Covering a mostly helical surface on which nonpolar side chains lie among charged and polar ones is a problem of competing demands. Burying a hydrocarbon group is generally favorable, while burying a polar group costs it its water and calls for a partner in return. The surface here belongs to a kinesin light chain from Microcystis, possibly a single domain of it, and the binder is a 125-residue nanobody.

Target sequence: MYKRSLSLIEQLLQENHPDVATSLNNLAELYKYQGRYAEAEPLYVRAIAIYQERLGENHPHTQTVRQNFMILLSRLSDKEL

Starting nanobody: QVQLQESGGGLVQAGGSLRLSCAASGRTFLTVFMGWFRQAPGKEREFVATILWLSGITYYTDSVKGRFTISRDNAKNTVYLQMNSLKPDDTAVYYCAALLPYNVNYNAASGYDYWGQGTQVTVSS

Predicted structure:
Amino acid sequence: MYKRSLSLIEQLLQENHPDVATSLNNLAELYKYQGRYAEAEPLYVRAIAIYQERLGENHPHTQTVRQNFMILLSRLSDKEL
Amino acid sequence: QVQLQESGGGLVQAGGSLRLSCAASGRTFLTVFMGWFRQAPGKEREFVATILWLSGITYYTDSVKGRFTISRDNAKNTVYLQMNSLKPDDTAVYYCAALLPYNVNYNAASGYDYWGQGTQVTVSS
């Protein structure tokens, strides 16, 4: 990488950077706080996909987003009860 | 923890339609994707269609796009697969499957923890 101009491929890879997943998780957390669960769901899913691929399944960021998503899903279980 | 029960399979002529149902019971809040795989004789299970539980966003394998429609009834915890314009190549056992929230690889059978028993779909020429 380093000396040449960024290629289209490199720019596409940067769009899947872990920082993108962090932003998606933060936006999903806002939607969850607002009770907008259907809008949060795809953002959590995308954030998990990026973190899982780029950082690995056991990475703390991956585990944190999964936990945040599980909290949302557990709130749906409480409403059904 | 999640139990899945398929229904609606059968024998149909090419060009016909069938509607598959998959009723989920147990701790259904554990599912994030619920969908369908199929397995023809001598072949591996292949992805057909899946739906995100809350948003309703759908994904399809290319060979069924425009012919199959997946949908969900949240009140019944049931997923449907409407299969139109059926072809002999669609002949297979169709399996309902549910993906846990920790795995988002919706098109890979190996990631799914919960499966139904399968329902046979046979499309005659």

Residues are numbered sequentially along each chain, not by an antibody scheme. Every structure and every effect on binding described here comes from computation, not experiment. Each trial mutates the best design so far, called the incumbent, and is compared with it.

Trial 1 is L30->M in CDR1, where the leucine only grazes the target's M70. The binder's predicted grip stays about as it was. Methionine settles against M70, and the binder's W53 picks up the target's L73 and L76, but these added contacts bring no clear benefit. The starting design remains the incumbent.

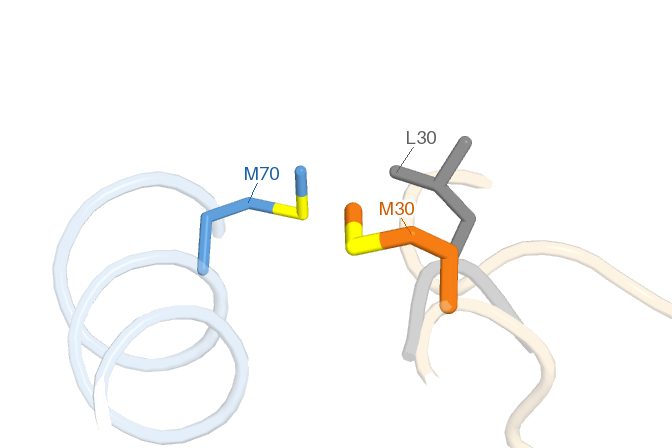
L30->M beside the target's M70, with the old side chain in gray, the new one in orange and target residues in blue. Here and below, any dashes link polar atoms that lie close in one sampled model; only those that persist from model to model count as bonds in the text.

Trial 2 is S55->A in CDR2. The serine hydrogen-bonds to the target's E41 through both backbone and side chain. The variant is likely a better binder than the incumbent. Alanine keeps the backbone bond and rests its methyl group on the target's P42, which suggests that a small nonpolar contact is worth more here than the hydroxyl's bond. A55 is carried forward.

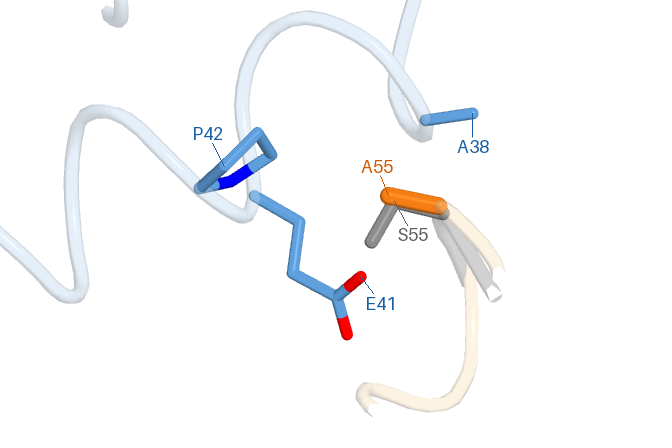
S55->A with the target's A38, E41 and P42.

Trial 3 is L52->V, also in CDR2, where leucine lies against the target's E41 and P42. The predicted advantage goes to the incumbent by a wide margin. The variant cannot be placed on the target with confidence, so there are no new contacts to inspect. Plausibly the shorter valine cannot reach the surface that leucine covers.

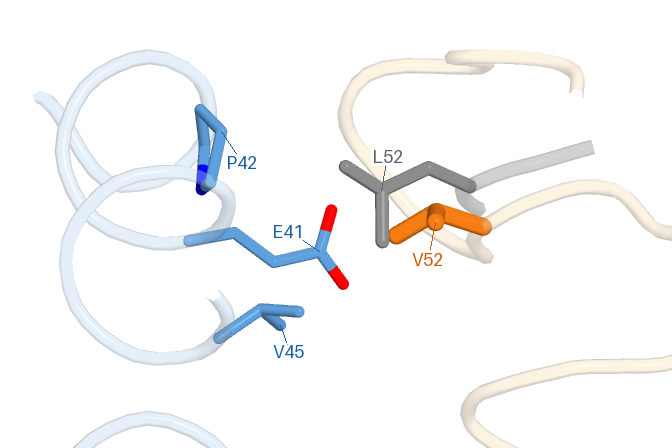
L52->V with the target's E41, P42 and V45.

Trial 4 revisits L30->M, now with A55 present and the leucine lightly brushing the target's M70 and L73. The complex is likely no different in strength from the incumbent's. Methionine makes fuller contact with both residues, yet closer packing again earns nothing, and leucine stays.

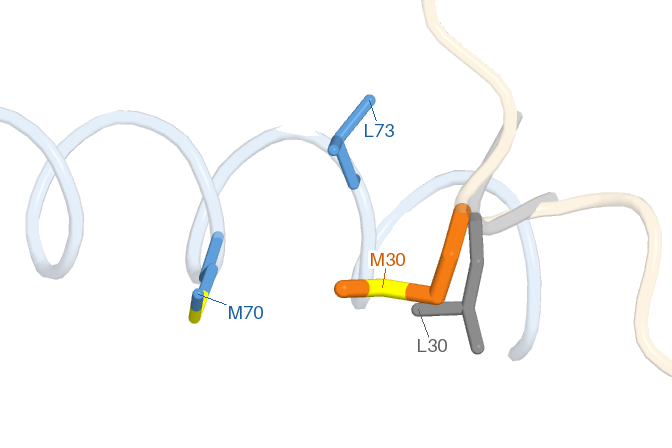
L30->M with the target's M70 and L73.

Trial 5 is F33->Y in CDR1, whose ring sits on the target's V45. Predicted affinity holds steady. Tyrosine makes the same contact, so the ring seems to do the work while the hydroxyl is merely tolerated. F33 is retained.

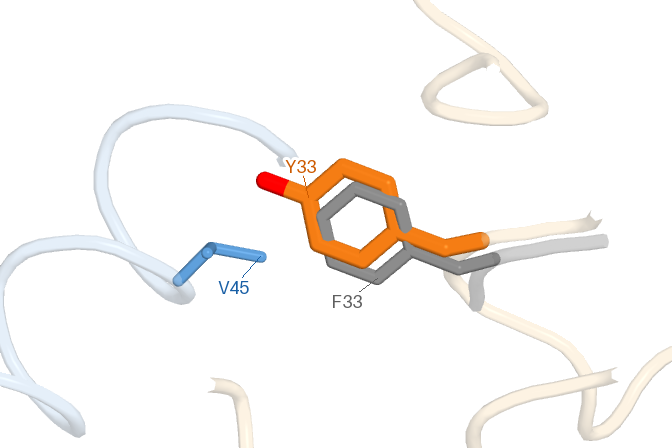
F33->Y with the target's V45.

Trial 6, L52->G, removes the side chain that covers the target's E41 and P42. The modelled grip loosens greatly, and no reliable binding arrangement emerges. Together with the valine result, this suggests that the position needs leucine's reach and bulk.

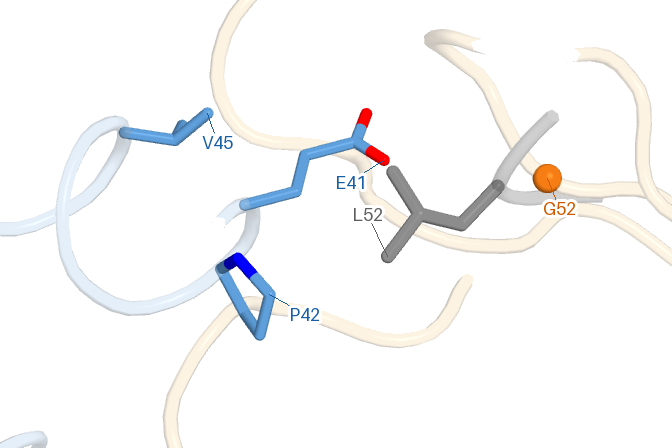
L52->G with the target's E41, P42 and V45.

Trial 7 is L54->I in CDR2. This leucine nestles among the target's Y37, A38, E41 and L76, and its backbone hydrogen-bonds to E41. The variant is likely a poorer binder than the incumbent. Isoleucine keeps all the same partners, so the contacts do not explain the loss. Its branch nearer the backbone may fit the space less comfortably.

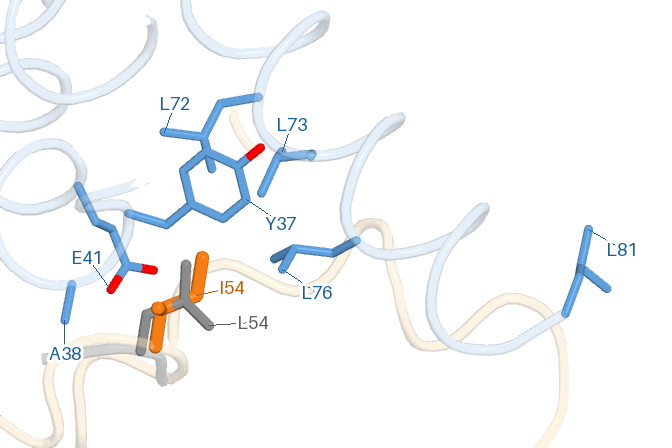
L54->I with the target's Y37, A38, E41, L72, L73, L76 and L81.

Trial 8 is P101->G in CDR3, where the proline ring presses on the target's F69, M70 and L73. The computed comparison favors the incumbent. Glycine scarcely reaches those residues and makes the loop more flexible, either of which could cost binding in this design.

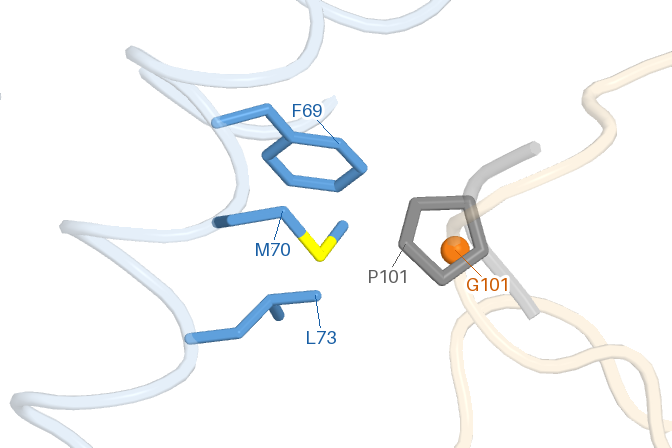
P101->G with the target's F69, M70 and L73.

Trial 9, L54->W, replaces the leucine that sits among the target's Y37, A38, E41 and L76. The complex is likely far looser than the incumbent's, and the prediction gives no trustworthy placement. The indole ring is probably too large for a space in which even isoleucine fares worse.

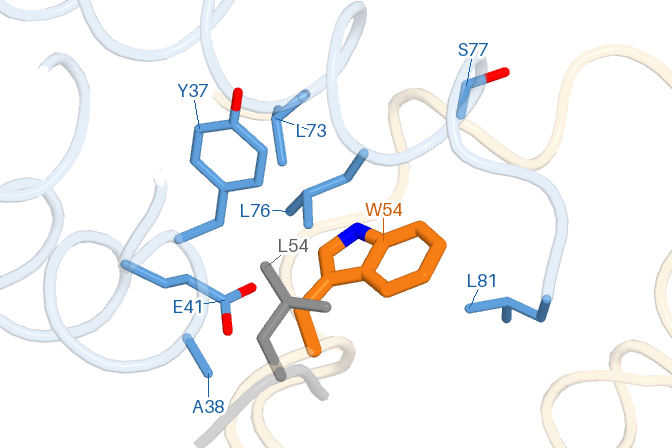
L54->W with the target's Y37, A38, E41, L73, L76, S77 and L81.

Trial 10 is V32->Y in CDR1, where valine contacts the target's F69. Predicted affinity declines sharply, and the binding geometry becomes uncertain. Crowding is a reasonable guess, since tyrosine needs much more room than valine.

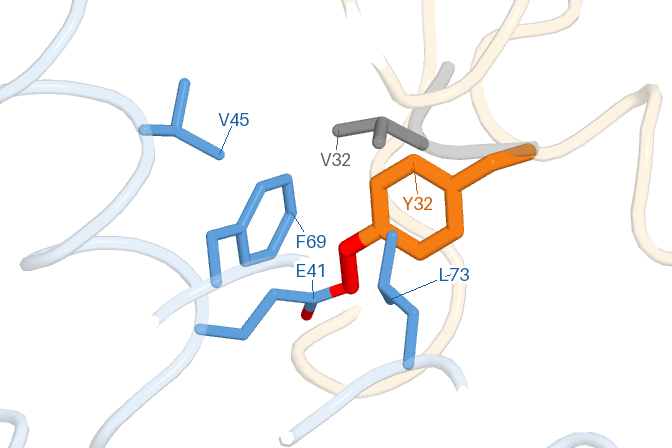
V32->Y with the target's E41, V45, F69 and L73.

Trial 11 is N105->T in CDR3, at an asparagine with no lasting contact to the target. The binder's predicted grip tightens. Threonine forms a hydrogen bond to the target's Q52, perhaps because its hydroxyl is better placed than the amide was. T105 joins A55 in the incumbent.

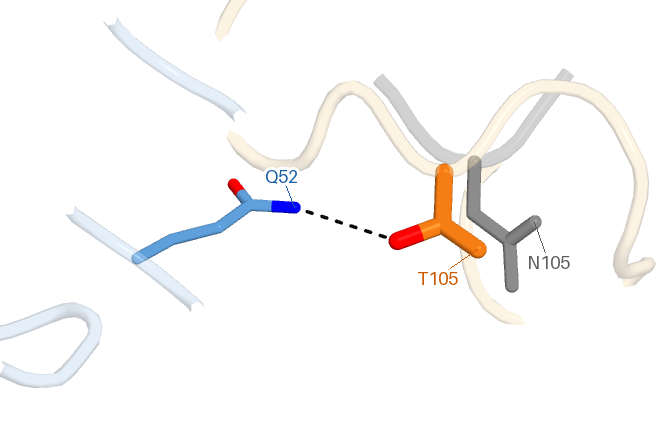
N105->T with the target's Q52.

Trial 12 is F29->R in CDR1, where the phenylalanine lies on the target's L76 and S77. The variant is likely a better binder than the incumbent. Arginine stretches along S74 and L76, a backbone hydrogen bond forms with D78, and the binder's L30 now rests on the target's L73. A long, flexible side chain may let the loop seat better. Positive charge might also suit this acidic end of the target, though no salt bridge appears. R29 is carried forward.

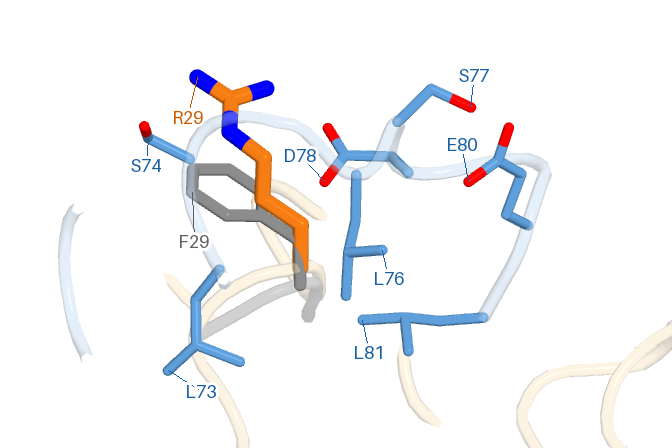
F29->R with the target's L73, S74, L76, S77, D78, E80 and L81.

Trial 13 repeats P101->G with T105 and R29 in place, the proline still lying on the target's F69, M70 and L73. This time the predicted result is a tie. Glycine again makes only glancing contact, while the binder's L30 loses M70 and its N103 loses a hydrogen bond to Q52. However, R29 gains packing on the target's L73 and L81 and a hydrogen bond to the backbone of L76. These gains may offset the losses, showing how a mutation's cost can depend on its background. P101 stays.

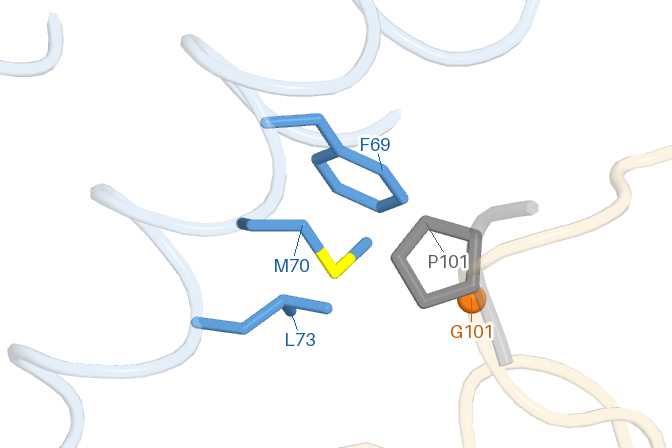
P101->G with the target's F69, M70 and L73.

Trial 14 is L54->E, at the leucine in contact with the target's Y37, A38, E41 and L76. The complex is likely much looser than the incumbent's. Glutamate keeps A38, L76 and the backbone bond, but no longer packs against Y37 or E41. A carboxylate in a largely nonpolar space beside the acidic E41 is probably costly. Gains elsewhere do not make up for it: the binder's R29 forms a salt bridge with E80, its V32 reaches L73, and its L52 reaches V45.

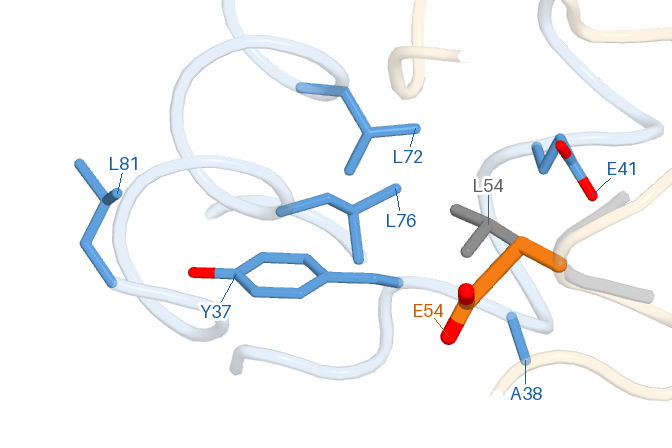
L54->E with the target's Y37, A38, E41, L72, L76 and L81.

Trial 15, F33->D, replaces the ring that covers the target's V45. Computed affinity falls steeply, with no dependable model of the complex. Aspartate presumably fails to cover the valine and brings a charge where an aromatic surface sat.

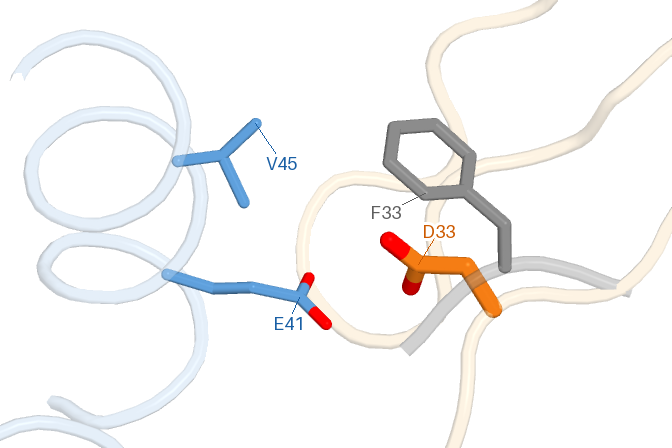
F33->D, with the variant laid onto the earlier design's pose, beside the target's E41 and V45.

Trial 16 is G26->L in CDR1, where glycine just skims the target's D78. The predicted grip is essentially unchanged. Leucine finds no steady partner, although the binder's R29 gains contact with the target's L81 and a hydrogen bond to the backbone of L76. Position 26 appears peripheral, and glycine is kept.

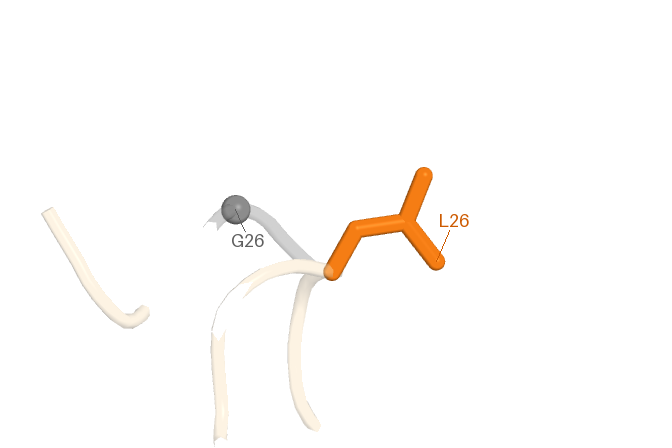
G26->L, with no target residue close enough to be drawn.

Trial 17 is F33->L, again at the ring over the target's V45. The variant is likely a far poorer binder than the incumbent, and its position on the target is unresolved. Since tyrosine is tolerated while aspartate and leucine are not, hydrophobicity alone seems insufficient. The size and flatness of the ring probably matter.

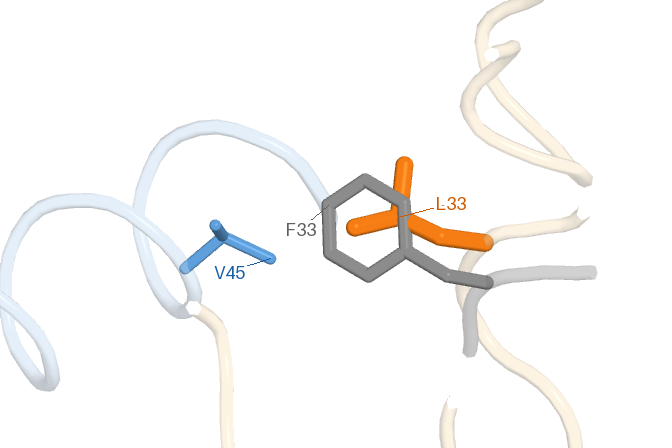
F33->L with the target's V45.

Trial 18 is L54->F, at the leucine flanked by the target's Y37, A38, E41 and L76. The prediction strongly favors the incumbent. Phenylalanine keeps the backbone bond and touches E41, L73 and L76, but leaves Y37 and A38, while the binder's A55 comes off the target's P42. The ring apparently cannot sit where leucine does and disturbs its neighbor.

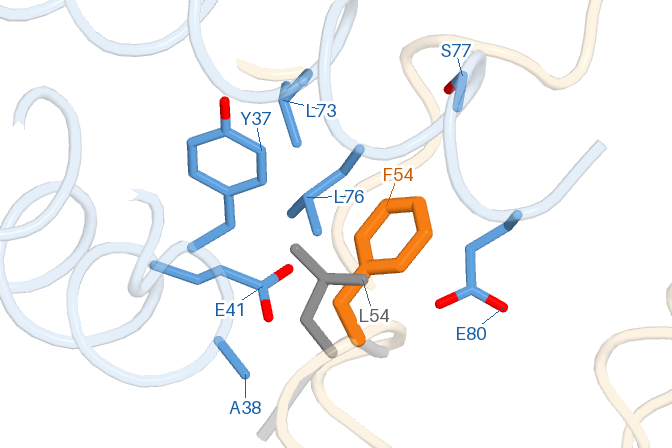
L54->F with the target's Y37, A38, E41, L73, L76, S77 and E80.

The best design overall carries F29->R/S55->A/N105->T. It is predicted to bind far better than the starting nanobody, and its interface is modelled with confidence.

Final nanobody: QVQLQESGGGLVQAGGSLRLSCAASGRTRLTVFMGWFRQAPGKEREFVATILWLAGITYYTDSVKGRFTISRDNAKNTVYLQMNSLKPDDTAVYYCAALLPYNVTYNAASGYDYWGQGTQVTVSS

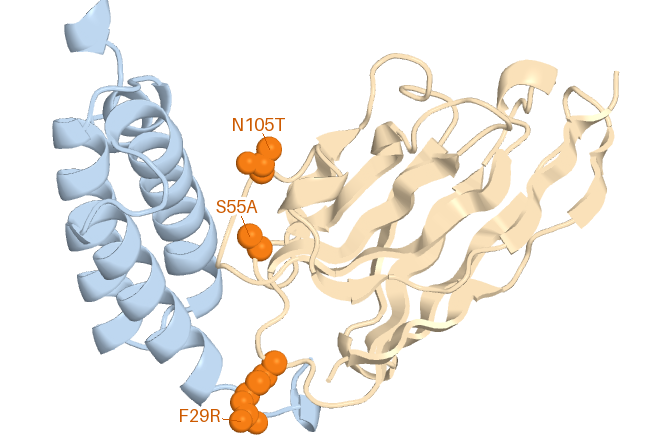
The whole final complex, with the target in pale blue, the binder in pale orange and the side chains that differ from the start as orange spheres.

The predictions favor a closely fitted nonpolar core, secured by backbone hydrogen bonds to the target's E41, R66 and D78. In CDR2, they favor leucine at 52 over the target's E41 and P42, leucine at 54 among Y37, A38, E41 and L76, and alanine at 55 against P42. In CDR1, they favor an aromatic ring at 33 over V45 and a compact valine at 32 against F69. In CDR3, proline at 101 covers F69, M70 and L73, though its value depends on the background. The binder's V104 covers V45, I48 and A49, but its preferences are untested.

The predicted gains from polar side chains come toward the edges, with arginine at 29 near the target's S74 to D78 and threonine at 105 near Q52. In the final model it is the binder's N103 that bonds to Q52 and E57, so threonine's contribution may be partly indirect. Methionine at 30 and leucine at 26 offer no clear gain. The predictions argue against shortening L52, enlarging V32 to tyrosine, removing the ring at 33, or changing the shape, size or charge of L54.